# Tuning a minibinder against a GatB/YqeY domain protein

The target, a GatB/YqeY domain-containing protein from Verrucomicrobiota: MSFTAQISEDLKNAMRAKDTVALNVIRNLKSALKYAAIEKLGAEGELGDTDALAVVRKEIKKLQDSVDGAEKAGRPEAVAAARAEIAVLEKYLPAAMSAEDLGKLVEAVIAELGATSKKDMGGVMKALQERVAGRADSKSISTEVAKRLA

The starting minibinder, 74 residues long: SSFFAAADEDDAAFDAAFDKFFRYYRRRLRAAGGDSRGRRRILRDLRRFYRQFQREFQRYRRNGESLADFFRDF

The predicted pose of the binder on its target:
Amino acid sequence: MSFTAQISEDLKNAMRAKDTVALNVIRNLKSALKYAAIEKLGAEGELGDTDALAVVRKEIKKLQDSVDGAEKAGRPEAVAAARAEIAVLEKYLPAAMSAEDLGKLVEAVIAELGATSKKDMGGVMKALQERVAGRADSKSISTEVAKRLA
Amino acid sequence: SSFFAAADEDDAAFDAAFDKFFRYYRRRLRAAGGDSRGRRRILRDLRRFYRQFQREFQRYRRNGESLADFFRDF
């Protein structure tokens, strides 16, 4: 099922369940995706998966900033509401790569590039970030690469 | 106020109205064709609209203000 079809189905399910939190979050995500497509690609533009995930991460960042503001203002109900919205959006992120799978990928890329030392770190990191496709954070990637480029 | 109840009943209408609005900007961009100054003006208007939409939608979420008031400006 495509990303757009999943969003439409999730919106319908939220309506049926009267889940106001999911409804509002998914509506906002849908509008952000449409805006980004037009703003980035023009009249006929459609976002690819990488750009769509970037929009999801941007919306999560906005909500995390709202959590910080609400914490500073001493507003625990607002904190809880924003965290619930983050949880809805996190469902659209790809499943995290296991440490075992990440290690195997790191070994394959190092071998492919012929990397042997820490001077090769930048090239290895660039190649891995493209192949990981957001399923592991940069700290996890760099940790696994550093283990192998002693 | 009864604005909340009306907005909840019209959730599908909210999505349809918003999609209609983006189709409007796509049509304008298409009509501008190769006029790069015209396209830039249209995108600037869209960016201004989207920023306003974000502010009003956050207010709607937070305070339950009417969607009718939000769409009156368009």
């Amino acid at each position: 099922m495509s990303f757009t079809a999943q969003i439409s189905e999730d919106l319908k399910n939220a309506m049926r369940a009267k889940d106001t939190v999911a409804l509002n979050v998914i509506r906002n995500l849908k509008s952000a995706l449409k805006y980004a497509a037009i703003e980035k690609l023009g009249a006929e533009g459609e976002l690819g998966d990488t750009d769509a995930l970037a929009v999801v991460r941007k919306e999560i960042k906005k909500l995390q900033d709202s959590v910080d503001g609400a914490e500073k203002a001493g507003r625990p109900e607002a904190v809880a509401a924003a965290r619930a919205e983050i949880a809805v959006l996190e469902k659209y992120l790809p499943a995290a790569m296991s440490a075992e799978d990440l290690g195997k990928l790191v070994e394959a890329v190092i071998a492919e590039l012929g990397a042997t030392s820490k001077k090769d770190m930048g090239g290895v990191m660039k190649a891995l970030q493209e192949r990981v496709a957001g399923r592991a954070d940069s700290k996890s990637i760099s940790t696994e690469v550093a283990k192998r480029l002693a | 106020s009864s604005f909340f109840a009306a907005a909840d009943e019209d959730d599908a209408a909210f999505d349809a109205a918003f999609d209609k609005f983006f189709r409007y900007y796509r049509r304008r961009l298409r009509a501008a064709g190769g006029d790069s100054r015209g396209r830039r003006r249209i995108l600037r208007d869209l960016r201004r609209f989207y920023r306003q939409f974000q502010r009003e939608f956050q207010r709607y979420r937070r305070n339950g203000e009417s969607l009718a008031d939000f769409f009156r400006d368009f």

The site is mostly helical. Two binder helices lie along target residues N24 to E39, with the first also reaching the target's G42–E44 loop and the second reaching its E85. Each design alters the running best, initially the starting binder, and is compared with it. All structures and binding effects here are computed estimates that experiments would have to confirm.

## R30M

Binder R30, on the first helix, forms a salt bridge with target E44. If the binder carries R30M, does its predicted binding get stronger?

No, it stays about the same, and R30 is kept. Methionine packs against target A43, which may offset the lost charge pair.

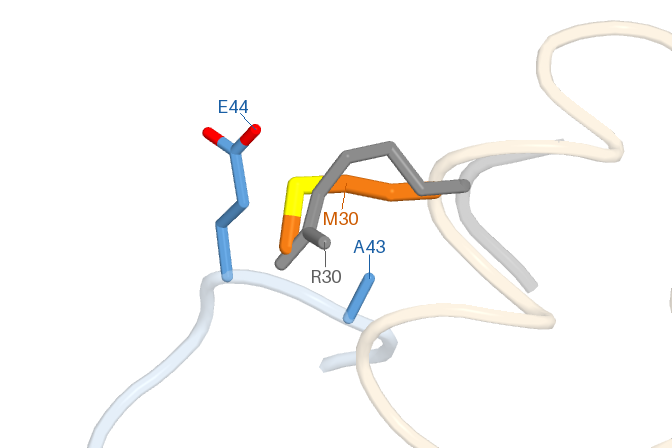
R30M beside target A43 and E44, with the old side chain gray, the new one orange and target residues blue. Throughout, dashed lines are the polar contacts of just the one model drawn; only those that persist from model to model count as bonds in the text.

## L29G

Neighboring binder L29 rests on target G42 and A43. Does the L29G variant lose grip in the model?

Yes, its predicted grip loosens sharply, and no reliable pose emerges. Glycine removes the side chain covering the loop and tends to destabilize helices; either effect could be responsible. L29 stays.

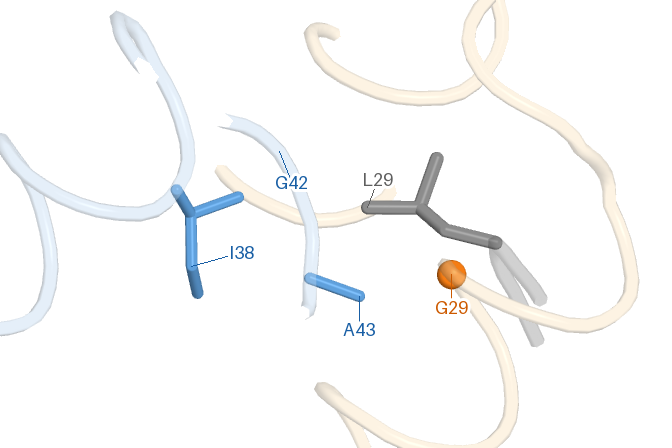
L29G with target I38, G42 and A43.

## F18Y and F57Y

Binder F18 lies against target S31, while F57, on the second helix, contacts target N24 and N28. What are F18Y and F57Y likely to do to predicted binding?

Likely very little, and neither is kept. Y18 still meets target S31, and Y57 retains target N28 but not N24. The added hydroxyls find no hydrogen bonds with the target.

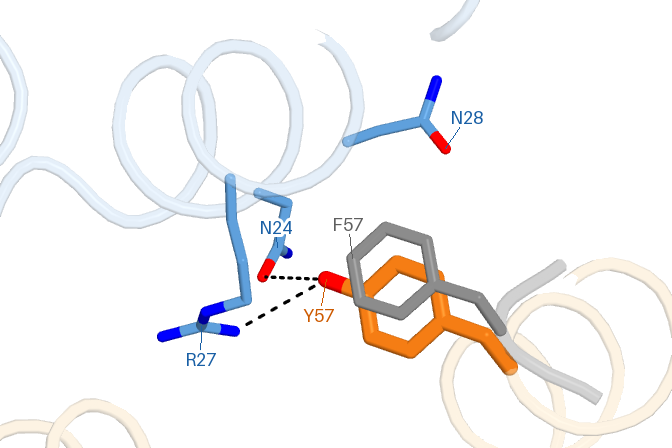
F57Y with target N24, R27 and N28.

## L46V

Binder L46, on the second helix, sits against target Y35 and I38. With L46V, is binding predicted to strengthen?

No, it holds about level, so L46 remains. Valine reaches the same residues, and binder L43 and R47 gain contact with target I38 and Y35, respectively. A smaller hydrophobic side chain apparently suffices.

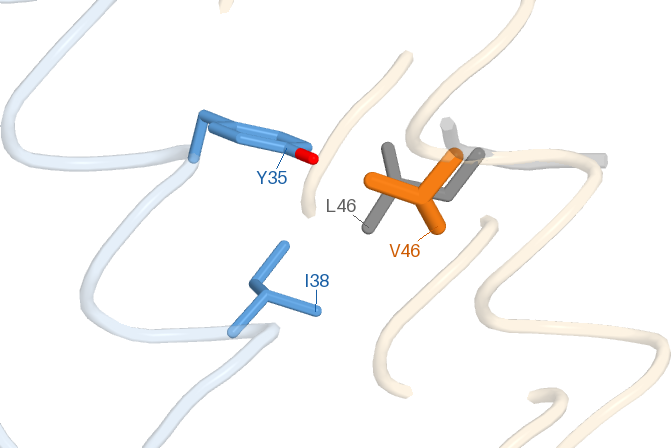
L46V with target Y35 and I38.

## D11E

Binder D11, on the first helix, only grazes target M15 and R27. Does D11E loosen the modelled grip?

No, the grip is essentially unchanged, and D11 stays. The longer acid lies against target L11 and M15 and pairs with target K30, though these contacts bring no evident gain.

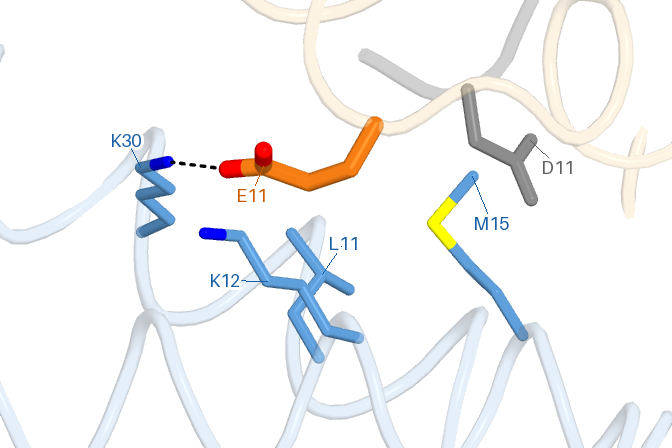
D11E with target L11, K12, M15 and K30, the old binder superimposed on the new pose.

## D19S and L43A

Binder D19 makes a salt bridge with target K34, and binder L43 brushes target I38 and E39. What should D19S and L43A do to binding?

They are predicted to diminish it, leaving no dependable pose, and both are dropped. Serine cannot supply the charge and alanine offers less hydrophobic surface, but their separate costs are unknown.

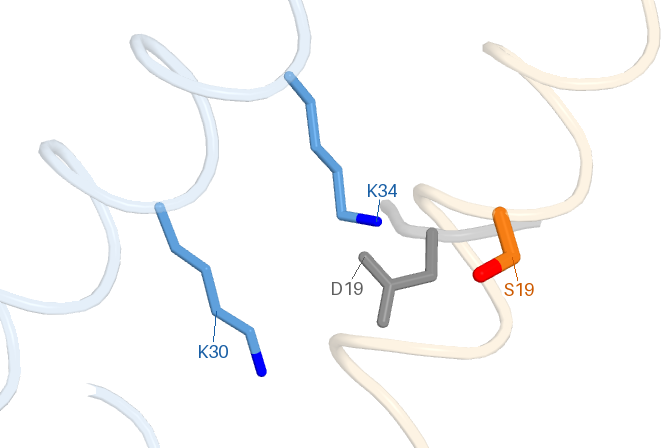
D19S with target K30 and K34.

## R26M, L43M, R47E and Y50Q

Binder R26 contacts target I38 and A43 and hydrogen-bonds to the backbone of A43 and G45. Binder L43 skims target I38 and E39, R47 pairs with target E39, and Y50 covers target S31, A32 and Y35. Do R26M, L43M, R47E and Y50Q strengthen predicted binding?

No, it weakens greatly, with no trustworthy pose, and the set is discarded. Losing arginine's hydrogen bonds, losing an aromatic ring and placing an acid near target E39 could all contribute.

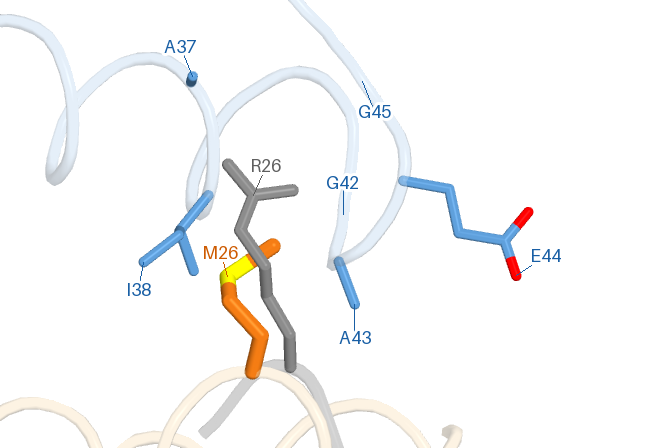
R26M with target A37, I38 and the G42–G45 stretch.

## F22I and F53Q

Binder F22 nestles against target K34, Y35 and I38, and binder F53 meets target S31. Does a variant with F22I and F53Q lose its modelled grip?

No, it holds about as well, and the running best stands. I22 keeps target K34 and I38, Q53 hardly reaches target S31, and binder D19 loses its bridge to target K34. Neither ring, nor that bridge, seems essential.

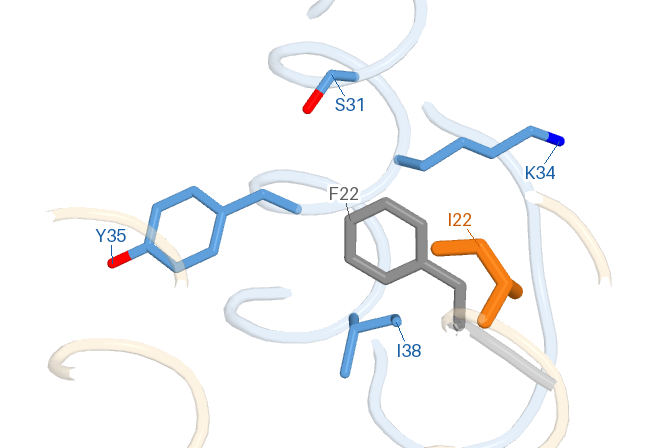
F22I with target S31, K34, Y35 and I38.

## F22M, R26Q, L46Q and R61E

Binder F22, R26 and L46 surround target I38, while binder R61 touches target N24 and pairs with target E85. What are F22M, R26Q, L46Q and R61E likely to do?

They greatly diminish predicted binding, and none is kept. The pose is too uncertain to read, but a more polar cover over target I38 and an acid facing target E85 are plausible liabilities.

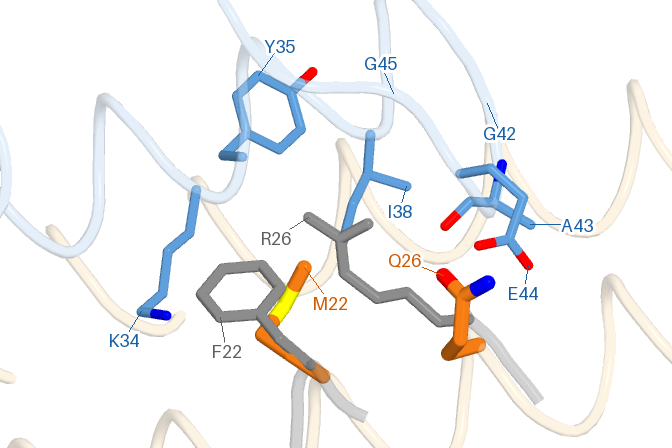
R26Q and F22M with target K34, Y35, I38 and G42–G45, the variant superimposed on the earlier pose.

## D8L

Binder D8, early in the first helix, has no lasting contact with the target. If the binder carries D8L, does computed binding get stronger?

Yes, and this design becomes the running best. Leucine packs against target M15, a hydrophobic pairing that probably helps anchor this end of the helix. Binder F3 also gains target T20, binder F14 gains target S31, and binder D15 forms a salt bridge with target K34.

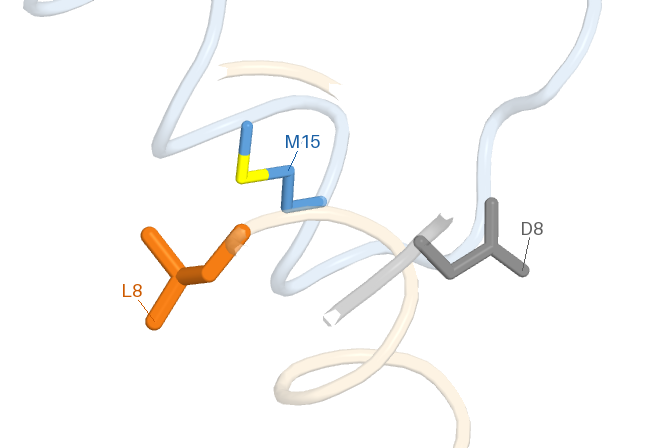
D8L with target M15, the old binder superimposed on the new pose.

## F22D, R26A, Y50R and F53M

Binder F22 and R26 flank target I38, with R26 also bonding to the backbone of target A43. Binder Y50 covers target S31, A32 and Y35 and bonds to the A32 backbone, while F53 meets target S31. Do F22D, R26A, Y50R and F53M loosen the predicted grip?

Yes, severely, and no credible pose remains. Putting charges against a largely hydrophobic patch while removing R26's hydrogen bond may explain it, though no single replacement can be blamed. All are dropped.

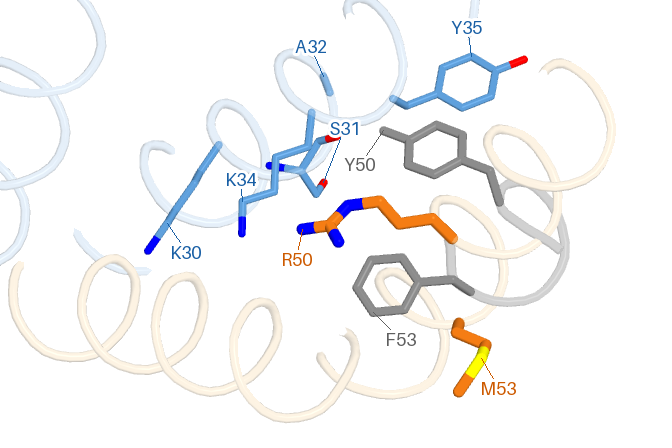
Y50R and F53M with target K30, S31, A32, K34 and Y35, the variant superimposed on the earlier pose.

## D11F

In the running best, binder D11 lies against target L11 and M15 and pairs with target K30. What is D11F likely to do to binding?

It diminishes predicted binding, so D11 stays. The ring touches target L11, M15, R27 and K30 but cannot form a salt bridge. Binder F3 and A7 also lose target M15, suggesting that the bulk disturbs its neighbors.

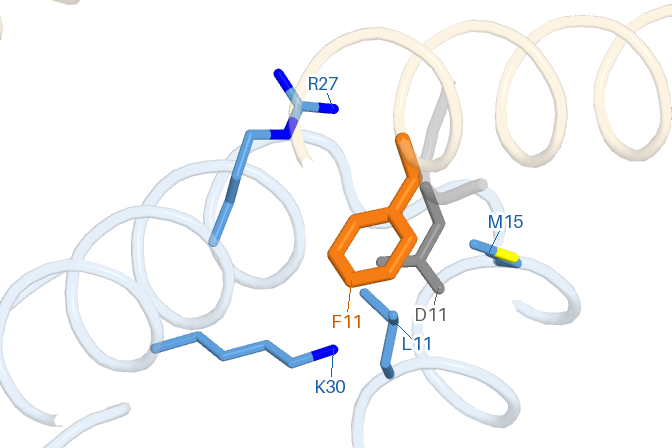
D11F with target L11, M15, R27 and K30.

## F3S, F14R, F57K and D73N

Binder F3 contacts target M15, K18, T20 and L23, and binder F14 contacts target R27, K30 and S31. Binder F57 now has no persistent partner, nor does D73 in the terminal loop. Do F3S, F14R, F57K and D73N make predicted binding stronger?

Yes, and all four enter the running best. R14 packs against target R27 and hydrogen-bonds to target N24 and its backbone, while K57 bonds to target N28. S3 and N73 make no steady contact. The pose shifts: binder F4 picks up target K18 and L23, and binder L8 leaves target M15. Hydrogen-bond donors plausibly suit these asparagines, but the credit belongs to the group.

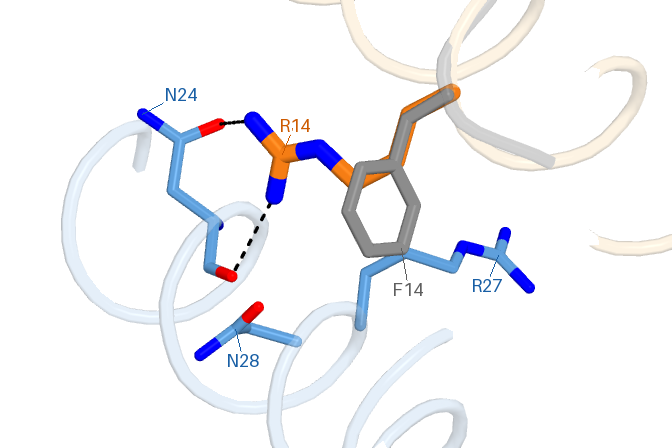
F14R with target N24, R27 and N28, the old binder superimposed on the new pose.

## D11F and Y25T

Binder D11 now rests on target L23 and R27, forming a salt bridge with the latter. Binder Y25 has no regular target contact. Do D11F and Y25T cost the binder its modelled grip?

Yes, it loosens greatly, and the pair is rejected. F11 touches target L11, M15, L23 and R27, while T25 just brushes target I38. Binder D15 also loses its bridge to target R27, so lost charge pairing is a likely contributor.

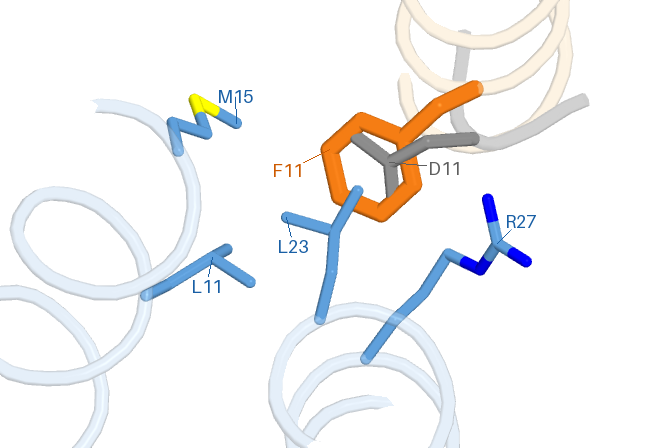
D11F with target L11, M15, L23 and R27.

## Y25T and R61Y

Binder Y25 still lacks a steady partner, and binder R61 pairs with target E85. What are Y25T and R61Y likely to do to binding?

They are predicted to enhance it, and both join the running best. Y61 packs against target L63, S66 and A82, hydrogen-bonds to target E85, and bonds through its backbone to target R75. T25 only grazes target I38, and binder R14 gains a bond to target N28 as K57 loses its own. Tyrosine's mix of packing and hydrogen bonding is the likelier cause, although neither replacement is tested alone.

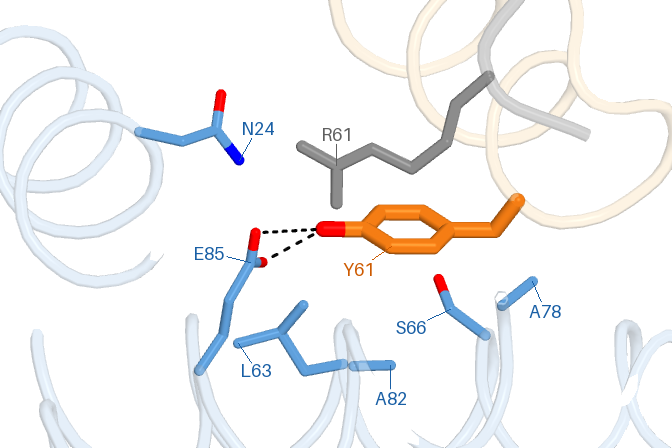
R61Y with target N24, L63, S66, A78, A82 and E85, the old binder superimposed on the new pose.

## D11F

With T25 and Y61 in place, binder D11 still contacts target L23 and pairs with target R27. Does D11F strengthen predicted binding in this setting?

No, it weakens instead, and D11 is retained. F11 packs against target L23, N24 and R27, but the salt bridge goes, as does binder R14's bond to the target N24 backbone. An acid appears to serve better here than a ring.

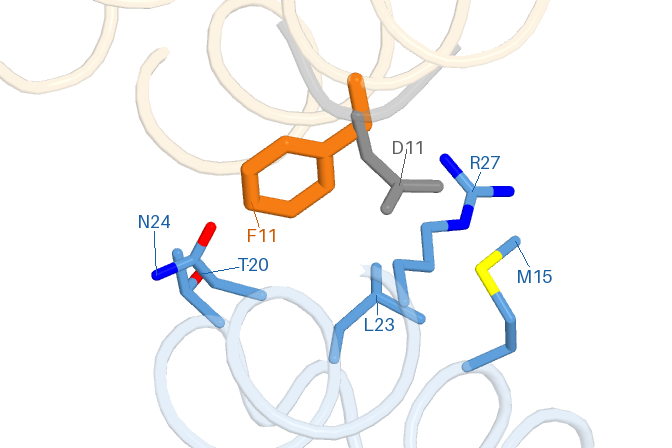
D11F with target M15, T20, L23, N24 and R27.

## Y50F, Q54E, R62Y and N63H

Binder Y50 lies on target A32 and Y35, and binder Q54 on target K62. Binder R62 and N63 skim target R75, with R62 also near target A73. Do Y50F, Q54E, R62Y and N63H loosen the modelled grip?

Yes, and the running best stands. F50 keeps its packing, Y62 meets target A70 and bonds through its backbone to target R75, and H63 remains peripheral. E54 pairs with target K62 but sits near the like-charged target E59. That repulsion may contribute, though the individual effects cannot be separated.

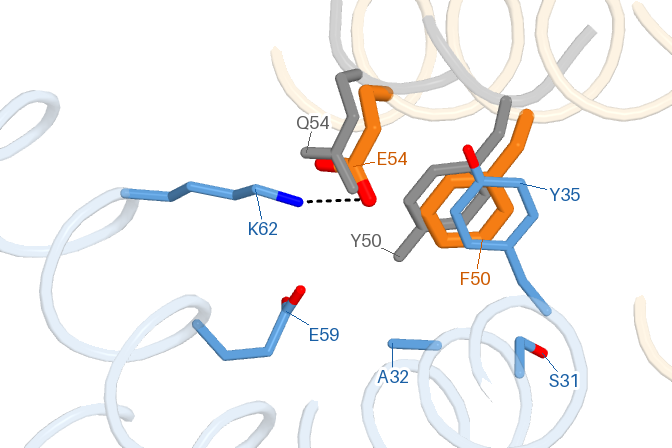
Y50F and Q54E with target S31, A32, Y35, E59 and K62.

## What the predictions favor

The best design overall carries F3S, D8L, F14R, Y25T, F57K, R61Y and D73N. It has a confidently modelled interface and is predicted to bind far better than the start.

Its sequence: SSSFAAALEDDAARDAAFDKFFRYTRRRLRAAGGDSRGRRRILRDLRRFYRQFQREKQRYYRNGESLADFFRNF

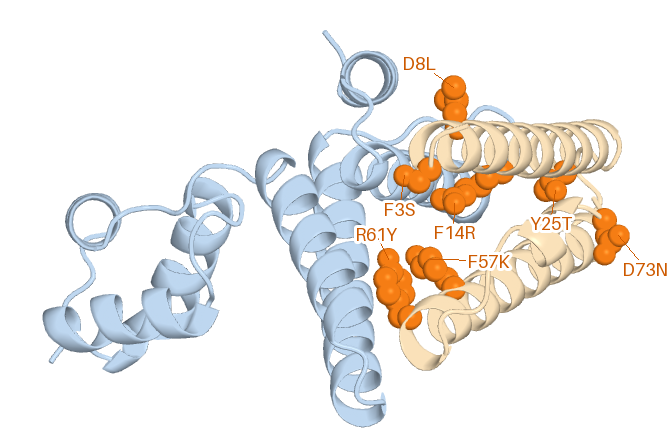
The final complex, with the target pale blue, the binder pale orange and side chains that differ from the start as orange spheres.

The predictions favor hydrophobic cover over target Y35 and I38, supplied by binder F22, L46 and Y50, with isoleucine tolerated at 22 and valine at 46. At the target's G42–E44 loop, they favor keeping binder L29 for packing and R26 for backbone hydrogen bonding, although R26 is only ever replaced in groups. Binder R47 pairs with target E39, while R30's charge seems optional.

The middle of the site appears to suit polar partners: binder acids D11 and D15 beside target R27, and a donor, R14, for target N24 and N28. Farther out, binder F4 covers target M15 and L23, and binder K57 pairs with target E59. Binder Y61 offers a ring to target L63 and A82 and a hydroxyl to target E85.

The clearest things to avoid are glycine at binder position 29 and phenylalanine at 11. Grouped replacements also suggest caution with charged or polar side chains over target Y35 and I38, and with acids facing target E39, E59 or E85.